# Single substitutions in a minibinder against a DUF3168 domain-containing protein

Target, a DUF3168 domain-containing protein or one domain of it: MLMLEDVRDLVSGLGFTDDSSVYMGKLDAKQDQSIGVYNLKRSAPYTVAIGGKDKESYGTKQISILIHWNRSMRDTEAVAAELFDKLAAMREVRINEKQIKFIHPLVDQPVDVGTDDNGIYEMVIEIELIYERKGD

Starting design, an 84-residue helical minibinder: GEEPYRQLAEEEVRLLRPNSDRLVRLYRRVFERFLADGGREFRSEEGFEAAAAERDEDGEEYDEYEKYLARRLARKLRRLAREQ

A model of the two together, with the target as the first chain:
């Protein structure tokens, strides 16, 4: 089963910021240039309709990514766009002995959500990861 | 009165409106809860957390990142209230 920690490790491995600045669950709002990954609690896309009778062959995991960057909208948007493009292009990626088949963006671009109370820009990416549930 | 707080909340909502109706609705609920607590005299985060814990109009839970953003608005409103 693909875990939230696996997604955190995948994102950290892309090298946008220090490994210690990539979080799962809650974001530490005091650190600039942080990225947090979260489980989406909203209704999932209807995976059974896509996979039909074979849902045990593939799993889906829906997550959001909160990018908490700096006081530059230019820098923040550039990082968010590059991260988005890298994730959306992923095919057949292994992480922590798990196989991700592909990643499907749930929203077609990063969402600008303004700044935190200290003026640090934040953006959100929502994705669905399709992964192998069984096998290698 | 409440005009500075309304302006803050409306600025935040303007950024969200094209991209997330769910966040807009959550932001309005947080703002309304802030006003119900007396605006400038609001002293508790429990009202904001309670508003964020409620389900949306379709019965869906808000995600943790959505709740984070709602708390972000609440902190901005509290900060403005303390500075008035």
């Amino acid at each position: 089963m693909l875990m939230l920690e696996d997604v955190r490790d995948l994102v950290s491995g892309l090298g946008f910021t220090d490994d210690s600045s990539v979080y799962m669950g809650k974001l530490d709002a005091k650190q600039d240039q942080s990225i947090g990954v979260y489980n989406l609690k909203r209704s999932a896309p209807y995976t059974v309709a896509i996979g039909g009778k074979d849902k045990e062959s593939y799993g889906t995991k829906q997550i959001s990514i909160l990018i908490h960057w700096n006081r530059s909208m230019r820098d923040t948007e550039a990082v968010a766009a590059e991260l988005f493009d890298k994730l959306a292009a992923m095919r057949e990626v292994r992480i922590n002995e798990k196989q991700i088949k592909f990643i499907h963006p749930l929203v077609d671009q990063p969402v600008d959500v303004g700044t935190d109370d200290n003026g640090i820009y934040e953006m959100v990416i929502e994705i669905e990861l399709i992964y192998e549930r069984k096998g290698d | 009165g409440e005009e500075p707080y309304r302006q803050l909340a409306e600025e935040e909502v303007r950024l969200l409106r094209p991209n997330s109706d769910r966040l807009v609705r959550l932001y309005r609920r947080v703002f309304e809860r802030f006003l119900a607590d007396g605006g400038r005299e609001f002293r508790s985060e429990e009202g904001f957390e309670a508003a964020a814990a409620e389900r949306d109009e379709d019965g869906e839970e808000y995600d943790e990142y959505e709740k984070y953003l709602a708390r972000r608005l609440a902190r901005k409103l509290r900060r403005l209230a303390r500075e008035q």

The site consists of several target strands and their flanking loops. The strands present the hydrophobic side chains of Tyr38, Leu66, Val111, Val113 and Val124. Target Asp116, Asp117 and Glu122 form an acidic patch, while Lys41 places a positive charge on a separate loop. The starting design engages this surface mainly through helix 4, with further contacts from the preceding loop and from helix 1.

All structures and outcomes described here are computed, and none has been confirmed by experiment. Each candidate carries one substitution in the binder and is compared with the working design, meaning the best design up to that point.

## 1. Tyr68Lys

Binder Tyr68, on helix 4, lies against target Leu27, Ala29 and Leu66 and hydrogen-bonds to Glu122. With lysine in its place, predicted affinity falls sharply, and the starting design is retained.

The candidate cannot be placed reliably on the target. Although lysine could in principle pair with Glu122, it probably cannot replace a ring that covers nonpolar surface while also presenting a hydroxyl.

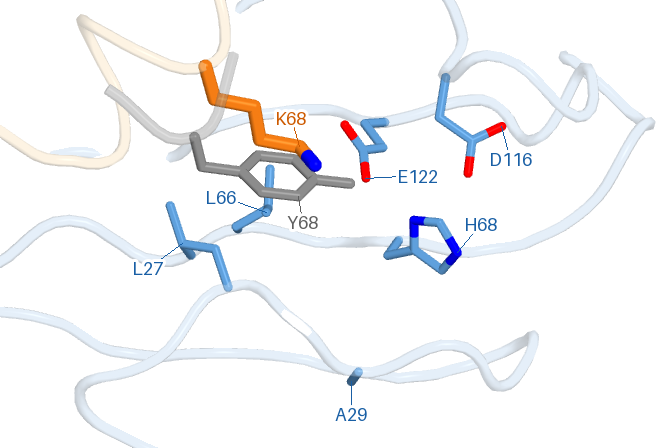
Tyr68Lys near target Leu27, Ala29, Leu66 and Glu122, with the old side chain in gray, the new one in orange and target residues in blue. Dashes in these pictures mark polar contacts in a single prediction; the text follows the consensus of the predictions, so the two can differ.

## 2. Arg75Lys

Further along helix 4, binder Arg75 forms a salt bridge with target Asp117. The lysine candidate scores level with the working design and is not carried forward.

Lys75 only grazes Asp117, and binder Arg79 loses its hydrogen bond to target Asn118. A close salt bridge therefore appears dispensable here, at least while a positive charge remains near the acidic loop.

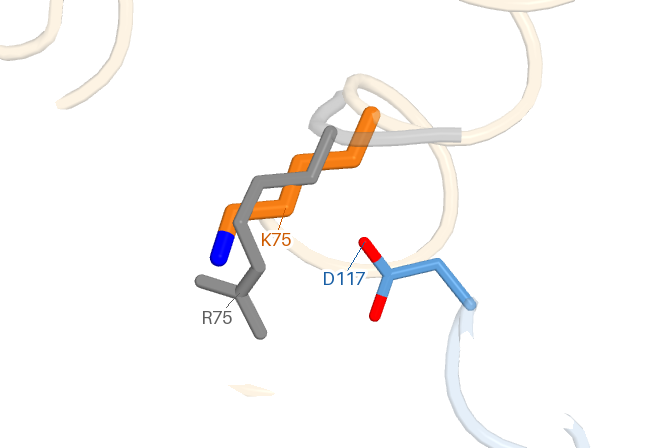
Arg75Lys beside target Asp117.

## 3. Arg75Ile

The same arginine, the partner of target Asp117, now becomes isoleucine. This substitution is predicted to be very harmful, so Arg75 stays.

No dependable binding arrangement emerges. Given that lysine is tolerated, the likely problem is the exchange of a long, positive side chain for a branched hydrocarbon that offers nothing to an acidic neighbor.

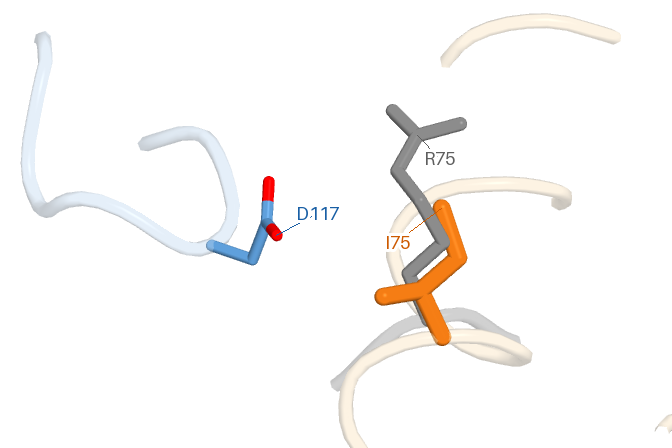
Arg75Ile in superposition, with target Asp117.

## 4. Asn19Leu

Binder Asn19, on helix 1, rests against target Val111. With leucine here, the candidate is expected to be a stronger binder, and it becomes the working design.

Leu19 keeps the Val111 contact and also reaches target Val124, while binder Leu15 meets target Val113. Elsewhere, binder Glu61 loses its contact with target Lys41, and binder Asp63 and Tyr65 lose theirs with target Leu40. A better hydrophobic match to the valines seems to outweigh these losses.

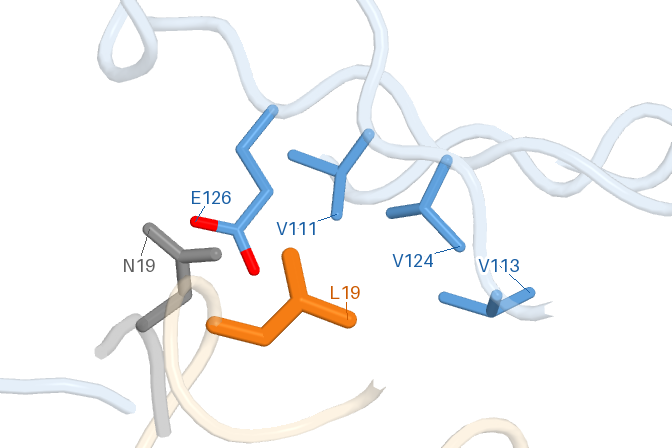
Asn19Leu in superposition, with target Val111, Val113, Val124 and Glu126.

## 5. Tyr65Asn

In the working design, Tyr65 of helix 4 contacts target Tyr38, Ser64 and Val124. Predicted affinity rises when it is replaced by asparagine, and the substitution is carried forward.

Asn65 stays against Tyr38, gives up Val124 and forms a hydrogen bond to Ser64. Binder Glu61 also gains a salt bridge with target Lys41, and binder Arg72 settles against target Val113. The smaller side chain may let the helix and its preceding loop sit more comfortably on the target.

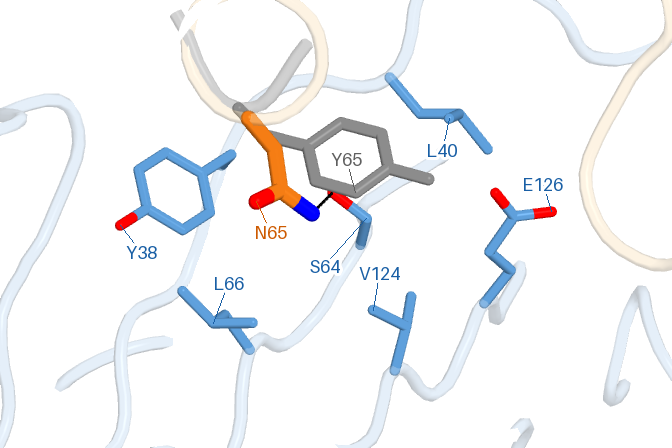
Tyr65Asn among target Tyr38, Ser64, Leu66 and Val124.

## 6. Lys76Ala

Binder Lys76, on helix 4, hydrogen-bonds to the backbone of target Thr115 and runs alongside Asp116 and Asp117. The alanine candidate scores far below the working design and is set aside.

Ala76 makes no consistent contact with the target, and binder Arg72 loses its packing against target Val113. A methyl group presumably lacks the reach, charge and hydrogen-bond donor needed to engage this loop.

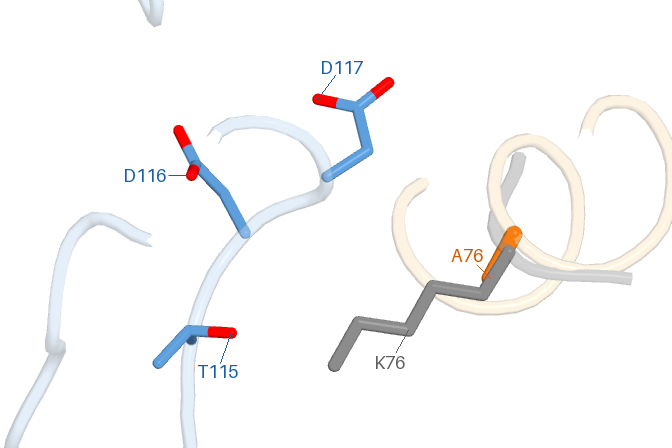
Lys76Ala beside target Thr115, Asp116 and Asp117.

## 7. Arg72Lys

Binder Arg72, also on helix 4, hydrogen-bonds to the backbone of target Val113 and Thr115, lies against both residues and Asp116, and forms a salt bridge with Glu122. Changing it to lysine is predicted to be very harmful, and the arginine is kept.

Lys72 preserves the salt bridge and the Val113 hydrogen bond but loses the Thr115 bond and the packing. Other contacts are reshuffled: binder Leu69 replaces Leu15 against target Val113, for example, and binder Glu60 replaces Glu61 as the partner of target Lys41. Charge alone appears insufficient, probably because the broad guanidinium group of arginine can span partners that a single amine cannot.

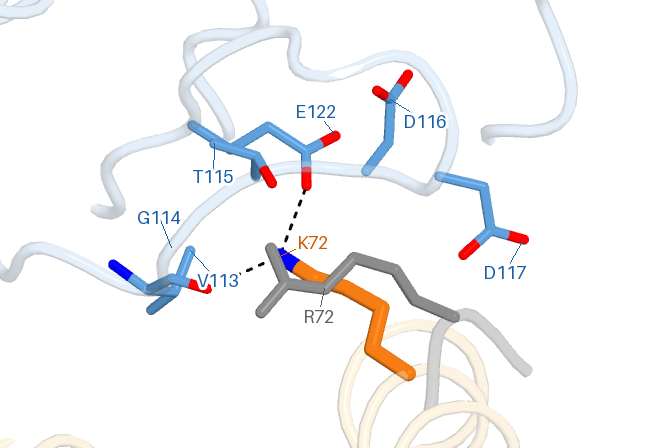
Arg72Lys with target Val113 through Asp117 and Glu122.

## 8. Asp63Trp

In the loop before helix 4, binder Asp63 touches target Lys41 and hydrogen-bonds to its backbone. Tryptophan leaves predicted affinity essentially unchanged, and the working design keeps Asp63.

Trp63 lies against target Asn39 and Lys41, but the backbone hydrogen bond disappears, as does the salt bridge from binder Glu61 to Lys41. The new packing may offset the lost polar contacts, or this part of the interface may simply contribute little.

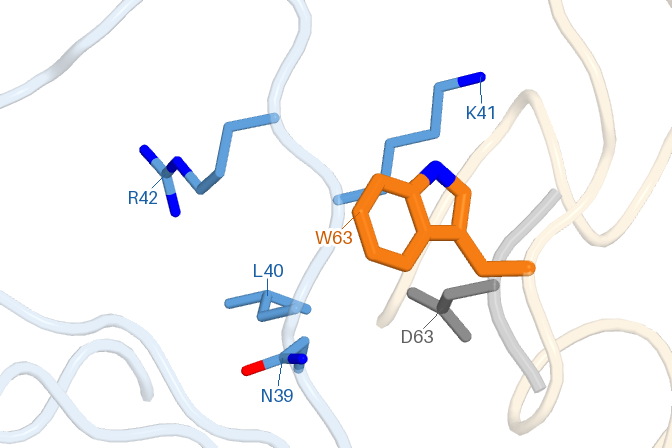
Asp63Trp alongside target Asn39, Leu40, Lys41 and Arg42.

## 9. Leu23Glu

Binder Leu23 sits on helix 2 and has no persistent contact with the target. The glutamate candidate is expected to be a much weaker binder and is not adopted.

Its position on the target is uncertain, and no lost contact of Leu23 explains the result. The leucine may help hold the binder's helices together, in which case a charge here would disturb the fold that supports the interface.

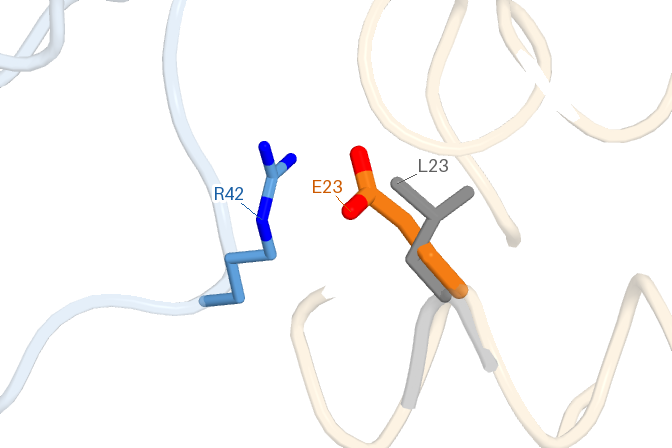
Leu23Glu in superposition, with target Arg42.

## 10. Leu19Ala

Binder Leu19 now contacts target Val111, Val124 and Glu126. When it is shortened to alanine, predicted affinity falls steeply, so leucine remains.

Ala19 reaches only Val111, and a salt bridge gained between binder Arg75 and target Asp117 does not compensate. Together with the comparison against asparagine, this suggests that position 19 needs a nonpolar side chain long enough to extend to Val124.

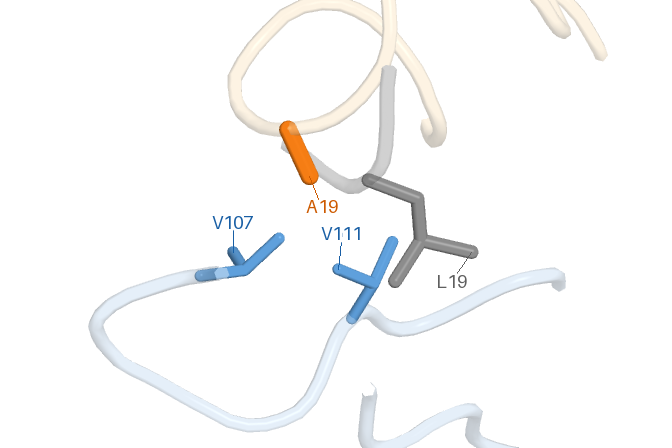
Leu19Ala in superposition, with target Val107 and Val111.

## 11. Lys67Arg

Although it belongs to helix 4, binder Lys67 does not consistently touch the target in the working design. Arginine is predicted to be harmless but brings no gain, and it is not carried forward.

Arg67 likewise finds no regular partner. The result is consistent with an exchange of similar side chains outside the contact surface.

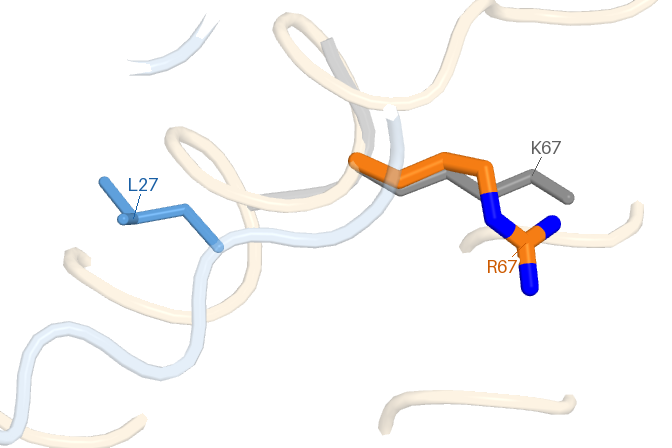
Lys67Arg near target Leu27.

## 12. Arg72Phe

Phenylalanine replaces binder Arg72, which links target Glu122 with the backbone of Val113 and Thr115. The candidate scores far below the working design, which again keeps its arginine.

The modelled complex is too uncertain for contacts to be assigned. Phenylalanine is large and flat, but its ring has neither charge nor hydrogen-bond donors. Taken with the lysine result, this points to a need for the particular polar geometry of arginine.

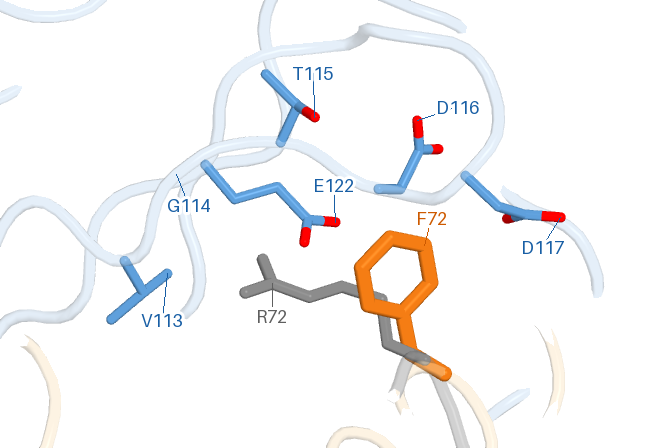
Arg72Phe in superposition, with target Val113 through Asp117 and Glu122.

## 13. Leu16Val

On helix 1, binder Leu16 leans against target Val113. Substitution with valine is predicted to be helpful, and this candidate becomes the working design.

Val16 touches the same target residue, so the contacts do not account for the gain. One possibility is that the shorter side chain fits more easily between helix and strand.

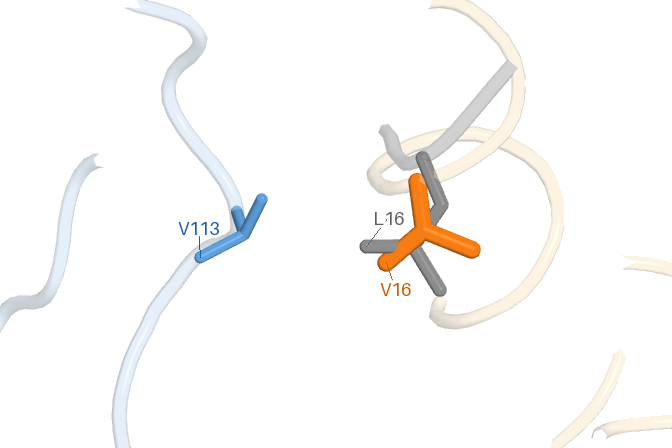
Leu16Val beside target Val113.

## 14. Asn65Leu

Binder Asn65 contacts target Tyr38 and hydrogen-bonds to Ser64. With leucine in this position, predicted affinity holds steady, and asparagine is retained.

Leu65 trades those partners for hydrophobic contact with target Leu66 and Val124. The Ser64 hydrogen bond thus appears replaceable, and the earlier gain over tyrosine may owe more to moderate size than to polarity.

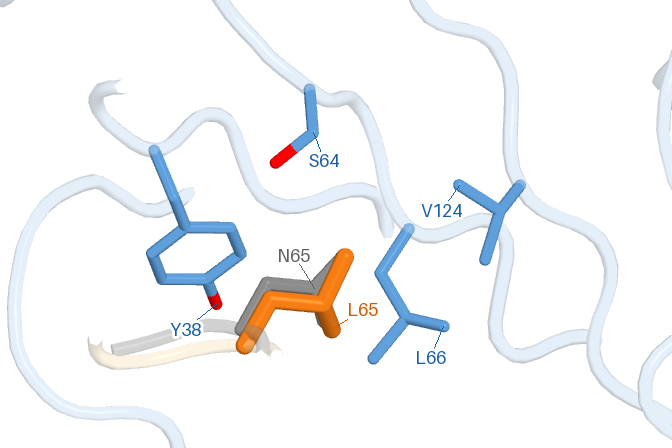
Asn65Leu among target Tyr38, Ser64, Leu66 and Val124.

## 15. Lys76Thr

Binder Lys76, which reaches the backbone of target Thr115 and lies along Asp116 and Asp117, is changed to threonine. The candidate is expected to be a weaker binder, so lysine stays.

Thr76 makes only marginal contact with Asp117, and binder Arg79 loses its hydrogen bond to that residue's backbone. As with alanine, a short, uncharged side chain seems unable to hold the acidic loop, even when it carries a hydroxyl.

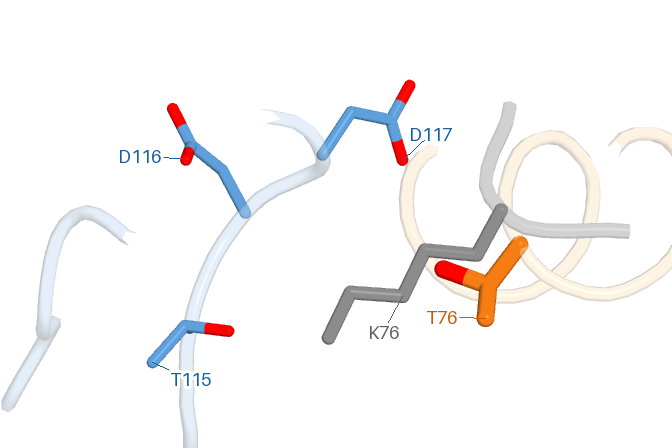
Lys76Thr beside target Thr115, Asp116 and Asp117.

## 16. Phe48Ile

Binder Phe48, on helix 3, makes no sustained contact with the target. The isoleucine candidate scores above the working design and replaces it.

Ile48 does not engage the target either. Elsewhere, binder Asp63 gains contact with target Leu40 and binder Tyr68 with target Lys30, while binder Arg79 loses its hydrogen bond to the backbone of target Asp117. The benefit is probably indirect, perhaps arising from altered packing among the binder's helices.

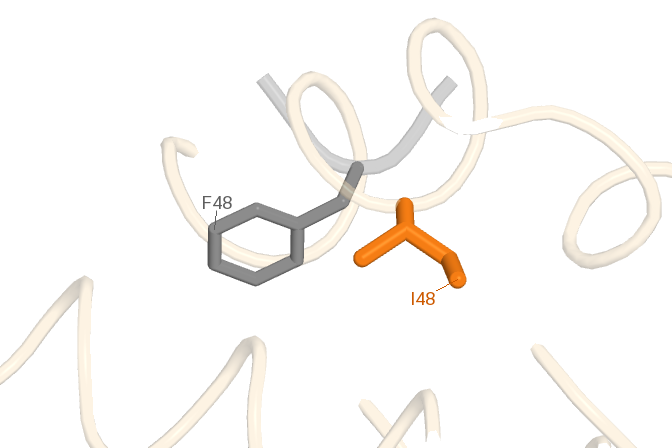
Phe48Ile in the binder, with no target residue close enough to be drawn.

## The resulting design

The best design combines Leu16Val, Asn19Leu, Phe48Ile and Tyr65Asn. It is expected to be a much stronger binder than the starting design, and its interface is predicted with confidence.

Final sequence: GEEPYRQLAEEEVRLVRPLSDRLVRLYRRVFERFLADGGREFRSEEGIEAAAAERDEDGEEYDENEKYLARRLARKLRRLAREQ

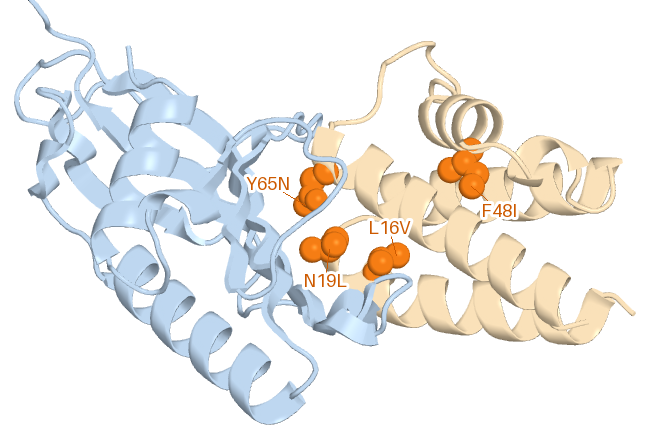
The whole final complex, with the target in pale blue, the binder in pale orange and the side chains that differ from the start as orange spheres.

## What this target wants from a binder

The predictions favor an interface carried by binder Tyr68, Arg72 and Lys76, along one face of helix 4. Position 68 suits an aromatic ring that covers target Leu66 and offers a hydroxyl to Glu122. Position 72 calls for arginine, which connects target Glu122 with the backbone of Val113 and Thr115. Position 76 benefits from a long, positive side chain that reaches target Thr115 and Asp116, while either arginine or lysine serves at position 75, near target Asp117.

On helix 1, the predictions favor hydrophobic side chains sized to the target's valines: leucine at 19 across Val111 and Val124, and valine at 16 against Val113. Binder position 65 does well with a medium-sized residue, whether asparagine or leucine, and positions 63 and 67 tolerate the substitutions tried. Away from the interface, isoleucine is preferred to phenylalanine at 48.

The changes to avoid, according to these predictions, are short side chains at binder positions 19 and 76, loss of the ring at 68, a branched hydrophobic residue at 75 and replacement of Arg72, even by lysine. A negative charge at position 23 is also strongly disfavored, although the leucine there has no regular contact with the target.